# Shaping a minibinder against Immunity protein 53

The target is Immunity protein 53 from Nocardioidaceae, and the sequence used here may be a single domain of it.

Target sequence: MLNYLDLLMEWTQDWNGVGRPGPSARAQLGDANVEKPSAWLVLEGEDAAGQLTVWDSGECELEAYRVADGAVVMLEHRDLSTAEDLWSACQALVVACGGTTG

The starting design is a helical minibinder of 93 residues.

Starting sequence: MSEIEELKEALEELLEKLEPHNERDREIMEEFLDILERADVEDEDVEELEEALEAKDPGAFFTVLKRIRKKEGSSEFFTARVAIFVLVARALR

The two are predicted to dock like this:
């Protein structure tokens, strides 16, 4: 059984633990006592900031905006089926927040 | 009315522009405001946040957030700051 919320927390911990260049990341679990629990990842890069929200259903929302003016960099909805799908979504958000500024 | 309450009113106006029934955005707003209050953020900074929202300027909003981060160093504020910026940018796009 996949637990997307735990997977997001694990990805974020691994991202922070290897000391690589790129956007700063934090993740937070939402309220566990609701019908559709969620977790979210926030990323802040030099020129863009973004958020990934994942629900235990596998629904996932990605958004990123340029910090200078709020212009859209990324707006995506994904339905995750595997752990690799979540990792790919996290990596896409990292690129949106860091890969565009070098 | 306090500077926090004025900021709350400005944020609530932005929430009205977003799709209905997004409980997460309201939680983001409420958590952000609670953190500002607990961190004893200066009234001048809170006023400037509200002014950026009235000017519909997400860049100015983020600039003030970065200044507050410099004064207030908690990691809890990092999450709230990024989340509220995303909400504001989405509402103002």
């Amino acid at each position: 059984m996949l637990n997307y919320l735990d997977l997001l927390m694990e990805w974020t911990q691994d991202w922070n633990g290897v000391g690589r260049p790129g956007p700063s990341a934090r993740a937070q679990l939402g309220d566990a006592n609701v019908e559709k629990p969620s977790a979210w990842l926030v990323l802040e890069g030099e020129d863009a900031a973004g958020q990934l929200t994942v629900w235990d259903s596998g629904e996932c929302e990605l958004e990123a905006y340029r910090v200078a003016d709020g212009a859209v960099v990324m707006l995506e909805h994904r339905d995750l089926s595997t752990a690799e799908d979540l990792w790919s979504a996290c990596q896409a958000l990292v690129v949106a927040c860091g890969g565009t500024t070098g | 009315m306090s500077e926090i309450e004025e900021l709350k009113e400005a944020l609530e106006e932005l929430l009205e522009k977003l799709e209905p029934h997004n409980e997460r955005d309201r939680e983001i707003m409420e958590e952000f405001l609670d953190i500002l209050e607990r961190a004893d953020v200066e009234d001048e900074d809170v006023e400037e946040l509200e002014e950026a929202l009235e000017a519909k300027d997400p860049g100015a909003f983020f600039t003030v957030l970065k200044r507050i981060r410099k004064k207030e160093g908690s990691s809890e504020f990092f999450t709230a700051r990024v989340a509220i910026f995303v909400l504001v940018a989405r509402a103002l796009r």

The site is a face of beta strands bordered by loops. On it the target offers nonpolar surface at Trp40, Val42, Ala49 and Tyr65, polar groups at Gln51 and Thr53, and negative charge at Glu44, Glu61 and Glu63. The binder meets this face with helices 2, 4 and 5.

Every structure here, and every gain, loss or tie, is a computational estimate rather than a measurement. Each round alters the baseline, meaning the best design so far, and is compared with it.

## Round 1

What happens when Ala83, on binder helix 5, is changed to Ser? Predicted affinity is about the same. Alanine only grazes the target's Val42 and Gln51, while serine's hydroxyl forms a hydrogen bond to Gln51. A new bond need not bring a net gain, perhaps because both partners must give up water to make it. The baseline keeps Ala83.

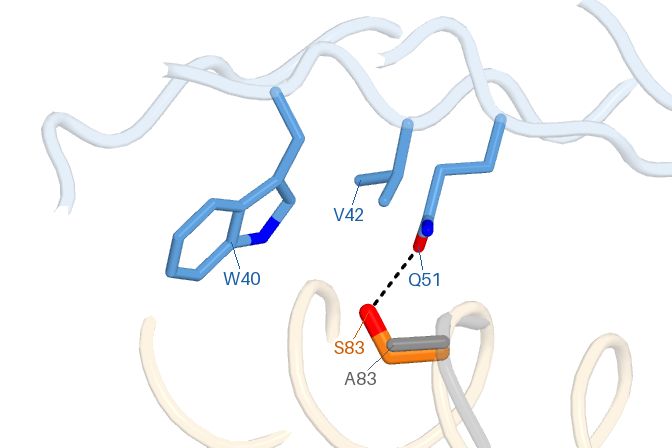
Binder Ala83 to Ser beside target Trp40, Val42 and Gln51, with the old side chain gray, the new one orange and target residues blue. Here and below, any dashes link polar atoms that lie close in one sampled model; only those that persist from model to model count as bonds in the text.

## Round 2

How does the binder respond to Val86 to Leu on helix 5, together with Arg93 to Phe in the terminal loop? Predicted affinity is far lower. Valine sits against the target's Gly50, Gln51, Glu63 and Tyr65, and arginine rests on target Val72. The altered binder cannot be placed reliably, so there are no new contacts to read. Leucine may be too long for its space, but either change could be responsible, and neither is kept.

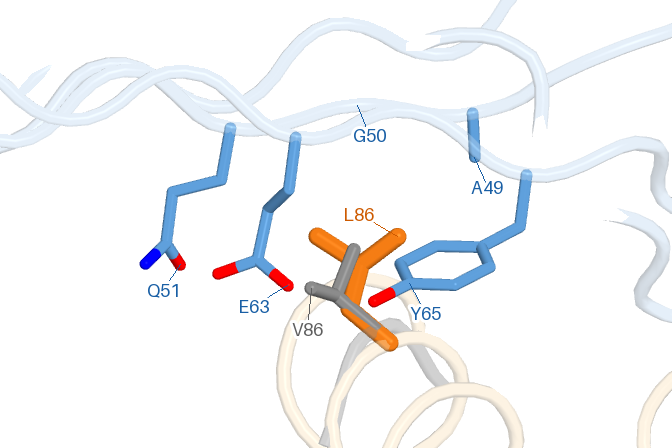
Binder Val86 to Leu, with target Gly50, Gln51, Glu63 and Tyr65.

## Round 3

What about Arg24 to His, on binder helix 2? The change is computed to be neutral. Arginine lies against the target's Trp40 and hydrogen bonds to Gln51 and Thr53. Histidine preserves all of this and fits more closely against Thr53. At this stage, a polar side chain able to lie along the tryptophan seems sufficient. Arg24 stays.

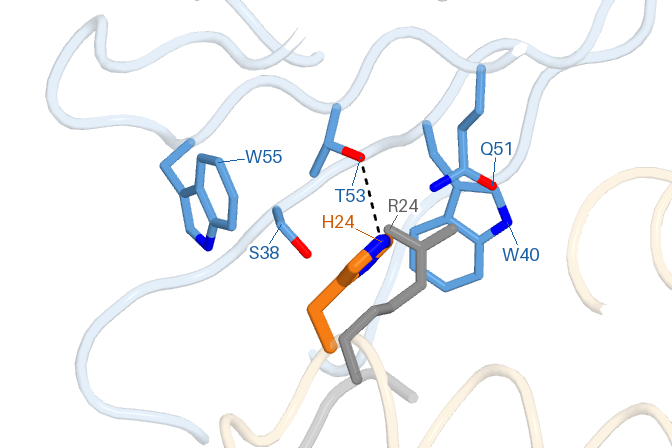
Binder Arg24 to His, with target Trp40, Gln51 and Thr53.

## Round 4

What follows from Phe62 to Val on binder helix 4, combined with Arg93 to Phe? The pair is computed to be strongly unfavorable, and the binder docks differently. Position 62 leaves the target's Glu44 and Val67 for Trp40, while position 93 moves from target Val72 to Arg26, Ala27 and Gln28.

Phe93 is common to this round and round 2, which casts suspicion on it, but it is never tested alone. Losing the ring at 62 could also matter. The baseline is unchanged.

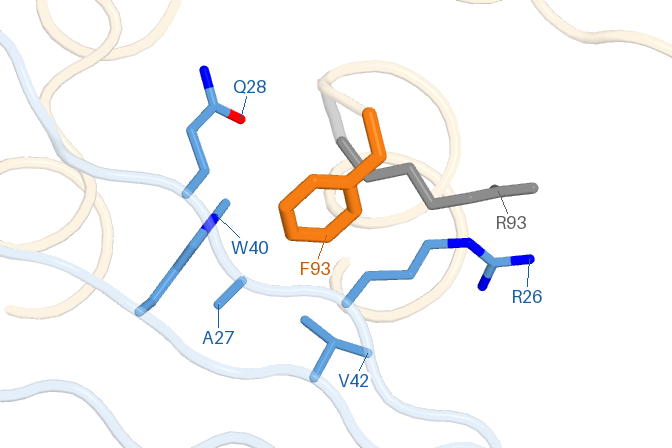
Binder Arg93 to Phe near target Arg26, Ala27 and Gln28, with the old binder laid onto the new pose.

## Round 5

Does it matter if Glu27, on binder helix 2, becomes Gln? It does: predicted affinity is higher. Glutamate has no lasting contact with the target. Glutamine settles against target Gly30 and Trp40 and hydrogen bonds to the backbone of Asp31. Nearby, binder Arg24 gains a salt bridge to target Glu61.

The two side chains are nearly the same size, so the likely explanation is chemical. A neutral amide can donate a hydrogen bond and can approach an acidic loop without being repelled. Gln27 joins the baseline.

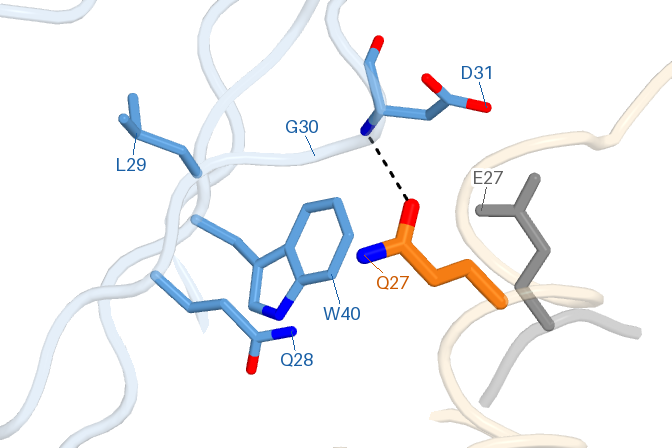
Binder Glu27 to Gln, with target Gly30, Asp31 and Trp40.

## Round 6

What comes of Phe78 to Gln and Phe85 to Tyr, both on binder helix 5? Predicted affinity hardly moves. Phe78 spans the target's Ser24, Arg26, Val42 and Glu44, whereas glutamine retains only Arg26. Tyr85 keeps the ring's contacts with target Ala49, Tyr65 and Val67 and adds a hydrogen bond to the backbone of Arg66.

Elsewhere, binder Thr79 meets target Arg26 and binder Val82 meets Glu44, while binder Pro58 leaves Asp69. The changes may offset each other, or each may matter little. Neither is adopted.

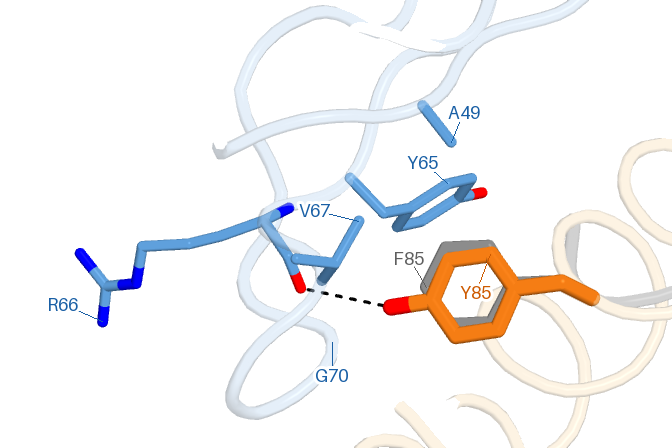
Binder Phe85 to Tyr, with target Ala49, Tyr65, Arg66 and Val67.

## Round 7

How does the binder fare with Ile28 to Gln on helix 2 and Phe78 to Ala on helix 5? This combination is computed to be favorable. Binder Gln28 keeps isoleucine's contact with target Trp40 and adds a hydrogen bond to Gln51. Ala78 gives up most of the old ring's contacts and touches only target Arg26.

Binder Arg24 also gains a salt bridge to target Glu63, and binder Gln27 closes against Asp31, although binder Arg69 now lies near the like-charged target Arg26. The amide may suit the polar surroundings of the tryptophan, or the smaller alanine may let the binder settle. The credit cannot be divided, and both changes enter the baseline.

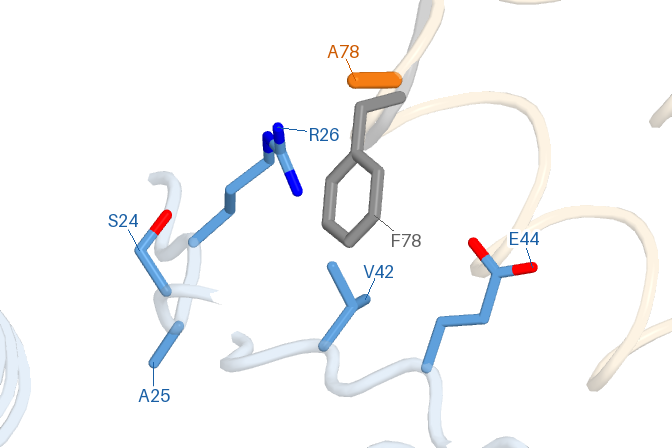
Binder Phe78 to Ala, with target Ser24, Arg26, Val42 and Glu44.

## Round 8

What is the effect of Arg24 to Ala on the binder? Predicted affinity is lower. By now arginine touches the target's Trp40, Thr53 and Trp55, hydrogen bonds to Thr53, and forms salt bridges with Glu61 and Glu63. Alanine retains only Trp40.

Binder Gln27 also loses its hold on target Gly30 and the Asp31 backbone, where binder Glu23 moves in despite the like charge. Since histidine was tolerated earlier, before the salt bridges appeared, the loss may reflect polar reach as much as charge. Arg24 remains.

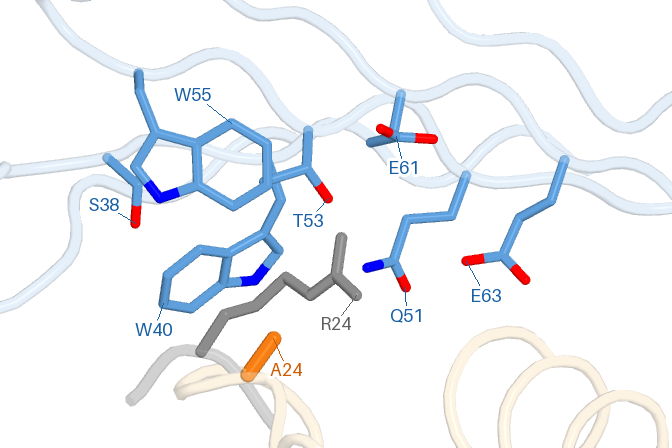
Binder Arg24 to Ala, with target Trp40, Thr53, Trp55, Glu61 and Glu63.

## Round 9

Where do Ala83 to Gly and Arg93 to His leave the binder? Together they are computed to be unfavorable. Glycine, like alanine, only skims the target's Val42 and Gln51. Histidine keeps target Val72 but loses arginine's contact with Leu75.

Farther away, binder Arg24 loses its bridge to target Glu61, and binder Gln27 slips off Gly30 and the Asp31 backbone. Glycine's flexibility may loosen the helix, though the pairing leaves the cause open. Both changes are dropped.

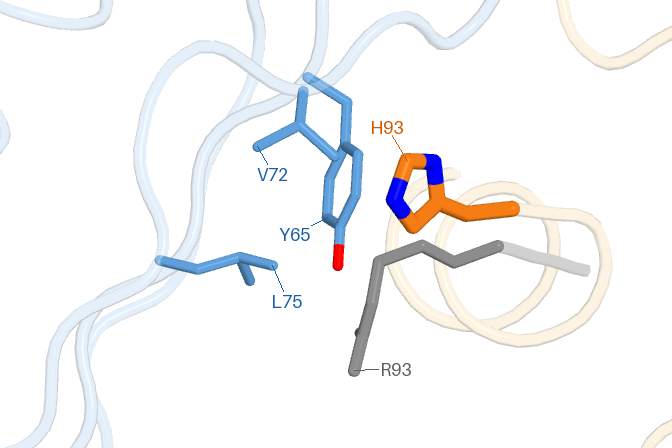
Binder Arg93 to His, with target Tyr65, Val72 and Leu75.

## Round 10

And Val82 to Ala, on binder helix 5? Predicted affinity comes out lower. Valine rests on the target's Val42, a good nonpolar match, whereas alanine touches Glu44 instead. Binder Ala83 takes up contact with Val42, and binder Arg24 loses its contact with target Thr53 and its bridge to Glu61. Valine's branched bulk probably helps set how the binder sits on the strands, and it is retained.

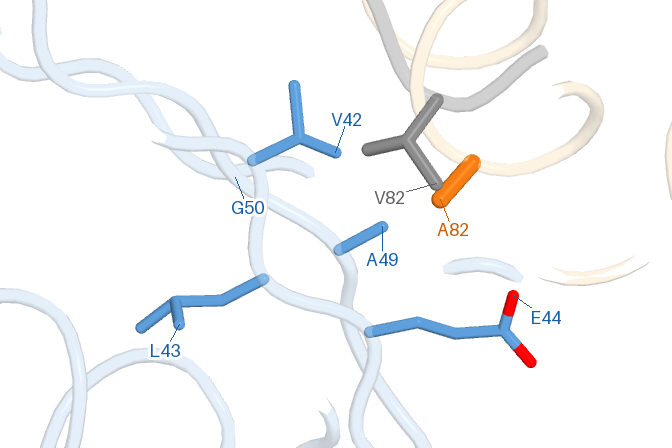
Binder Val82 to Ala, with target Val42 and Glu44.

## Round 11

What does Arg93 to Asn do at the end of the binder? It is computed to make little difference. Asparagine keeps the target's Val72, gives up Leu75 and hydrogen bonds to the backbone of Gly70. Neither arginine's length nor its charge appears essential, which suggests that losing Leu75 is not enough to explain round 9. The baseline keeps Arg93.

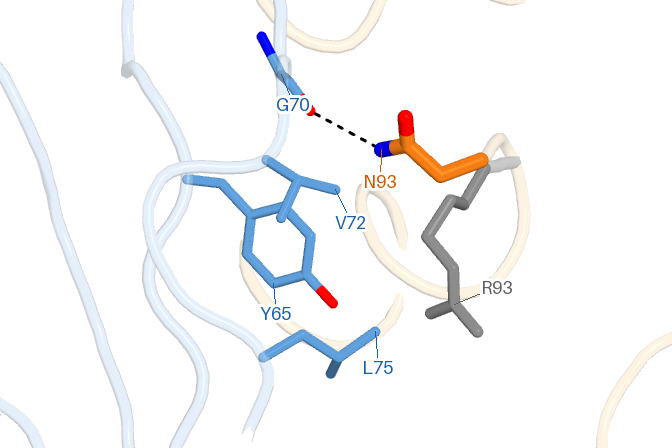
Binder Arg93 to Asn, with target Gly70, Val72 and Leu75.

## Round 12

What if binder Phe62 is changed to Tyr? Predicted affinity stays about level. The ring still lies against the target's Val67, and its contact with Glu44 becomes a hydrogen bond. Binder Val82 picks up target Glu44, while binder Arg93 loses Leu75. As in round 1, the added hydroxyl may only repay the cost of shedding water. Phe62 stays.

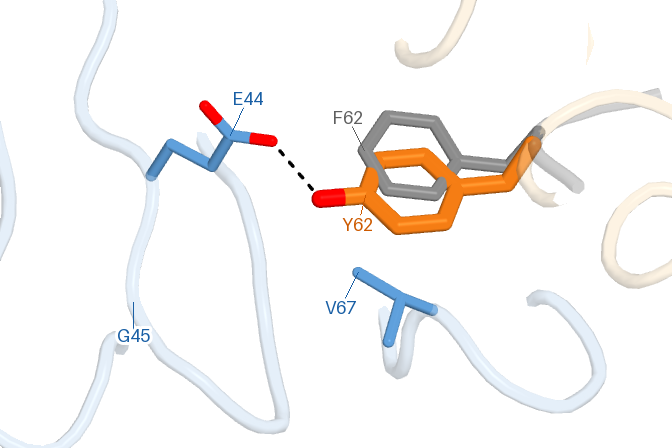
Binder Phe62 to Tyr, with target Glu44 and Val67.

## Round 13

How do Glu23 to Trp on binder helix 2 and Val82 to Gly work out? The pair is computed to be unfavorable. Glutamate rests against the target's Val34, but tryptophan only brushes Asp31 and Ser38. Gly82 exchanges the contact with target Val42 for a backbone hydrogen bond to Glu44.

Binder Glu31 gains a salt bridge to target Arg26, but binder Arg24 loses its bridges to Glu61 and Glu63. The result agrees with round 10, where shrinking Val82 alone was costly, although tryptophan may contribute. Neither change is carried forward.

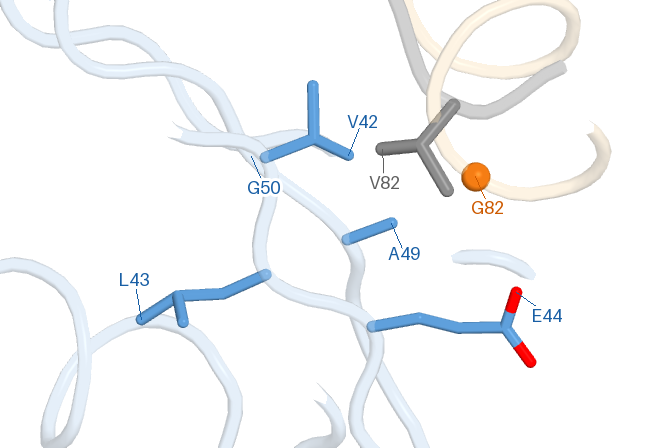
Binder Val82 to Gly, with target Val42 and Glu44.

## Round 14

What results from Arg81 to Met and Ala89 to Val, both on binder helix 5? The computed effect is neutral. Methionine abandons arginine's salt bridge to the target's Glu44 and finds no stable partner. Val89 keeps target Tyr65 and also reaches Gly70.

Binder Arg69 moves away from target Arg26 and bridges to Glu44, which may make up for the missing Arg81. Meanwhile, binder Arg24 loses its bridge to target Glu63. The baseline stands.

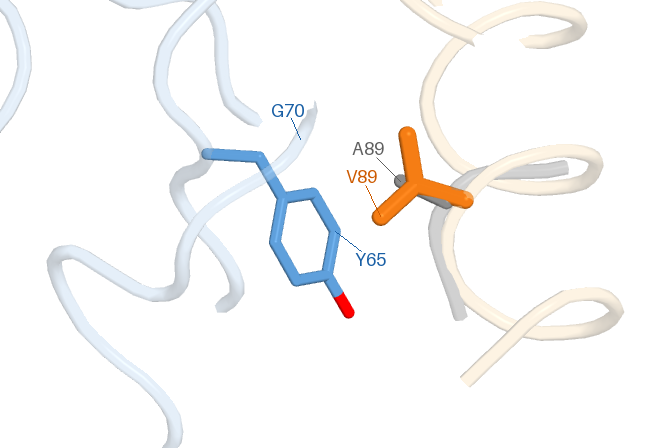
Binder Ala89 to Val, with target Tyr65 and Gly70.

## Round 15

Suppose the binder takes Lys66 to Leu on helix 4 and Phe85 to His: what then? Predicted affinity is much lower. Position 66 stays marginal, grazing the target's Glu44 before and Val67 after. His85 keeps target Ala49 and Val67 but loses Tyr65, and binder Arg24 loses its contact with Thr53 and its bridge to Glu61.

Tyrosine was tolerated at 85, so a smaller, more polar ring plausibly covers this nonpolar patch less well. Leu66 cannot be ruled out as a cause, and both changes are discarded.

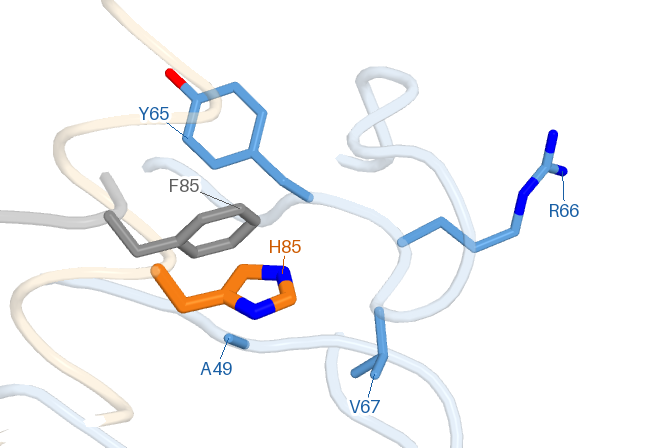
Binder Phe85 to His, with target Ala49, Tyr65 and Val67.

## Round 16

What do Phe85 to Leu and Ala89 to Lys bring to the binder? They are computed to be highly unfavorable. In the baseline both positions touch the target's Tyr65, and Phe85 also covers Ala49 and Val67. The variant yields no dependable arrangement, so contacts cannot settle the cause. Leucine lacks the broad, flat ring, and lysine may crowd a spot where alanine and valine fit. Neither is kept.

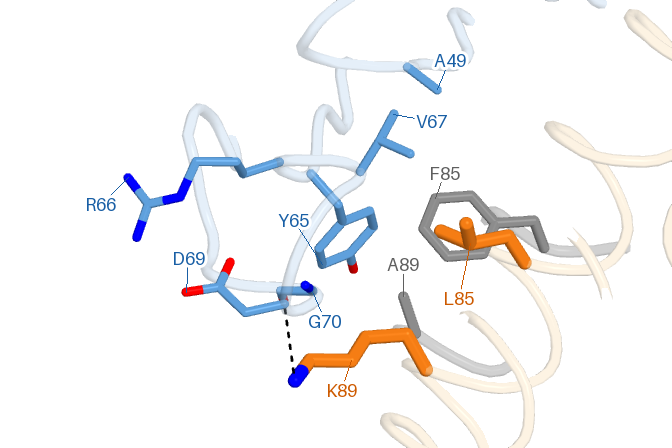
Binder Phe85 to Leu and Ala89 to Lys, with target Ala49, Tyr65, Val67 and Gly70.

## Round 17

How does the binder take Arg24 to Met, with Thr79 to Tyr on helix 5? Predicted affinity is lower. Methionine lies along the target's Trp40, Gln51 and Thr53, but offers neither arginine's hydrogen bond to Thr53 nor its bridges to Glu61 and Glu63. Tyr79 keeps threonine's contact with target Arg26 and adds Ala25.

Binder Arg93 gains a bridge to target Glu63, while binder Gln27 again loses Gly30 and the Asp31 backbone. Alongside histidine and alanine, this suggests that position 24 needs polar groups as well as length, though Tyr79 may share the blame. The baseline is retained.

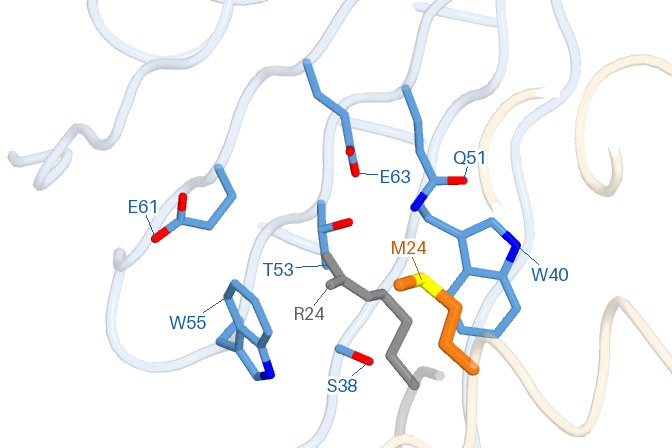
Binder Arg24 to Met, with target Trp40, Gln51, Thr53, Glu61 and Glu63.

## What this target wants from a binder

The best design is the baseline from round 7, carrying Glu27 to Gln, Ile28 to Gln and Phe78 to Ala. Its predicted affinity is far higher than that of the starting design, and its interface is modelled with confidence.

Final sequence: MSEIEELKEALEELLEKLEPHNERDRQQMEEFLDILERADVEDEDVEELEEALEAKDPGAFFTVLKRIRKKEGSSEFATARVAIFVLVARALR

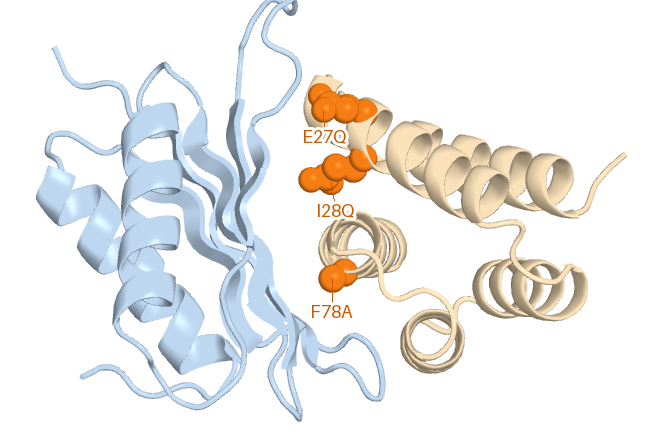
The whole final complex, with the target pale blue, the binder pale orange and the side chains that differ from the start as orange spheres.

On binder helix 2, the predictions favor polar side chains around the target's Trp40. Arg24 reaches target Thr53, Glu61 and Glu63, and a neutral amide at binder position 27 suits the Asp31 loop. Binder Gln28 bonds to target Gln51, though its benefit is seen only together with Ala78.

On binder helix 5, they favor close nonpolar fits: Val82 against target Val42, Phe or Tyr at 85 over Ala49, Tyr65 and Val67, and a small residue at 89. Binder Val86 also meets Tyr65, and binder Arg90 pairs with Glu63. On helix 4, either Phe or Tyr serves at 62 beside target Val67. Position 78 needs no large ring, and extra hydroxyls at 62 or 83 bring no predicted gain.

The predictions argue against an acid at binder position 27, a nonpolar residue at 24 and a smaller one at 82. On the weaker evidence of paired changes, they also discourage Val62, Gly83, His or Leu at 85, Leu86, Lys89, and Phe or His at 93.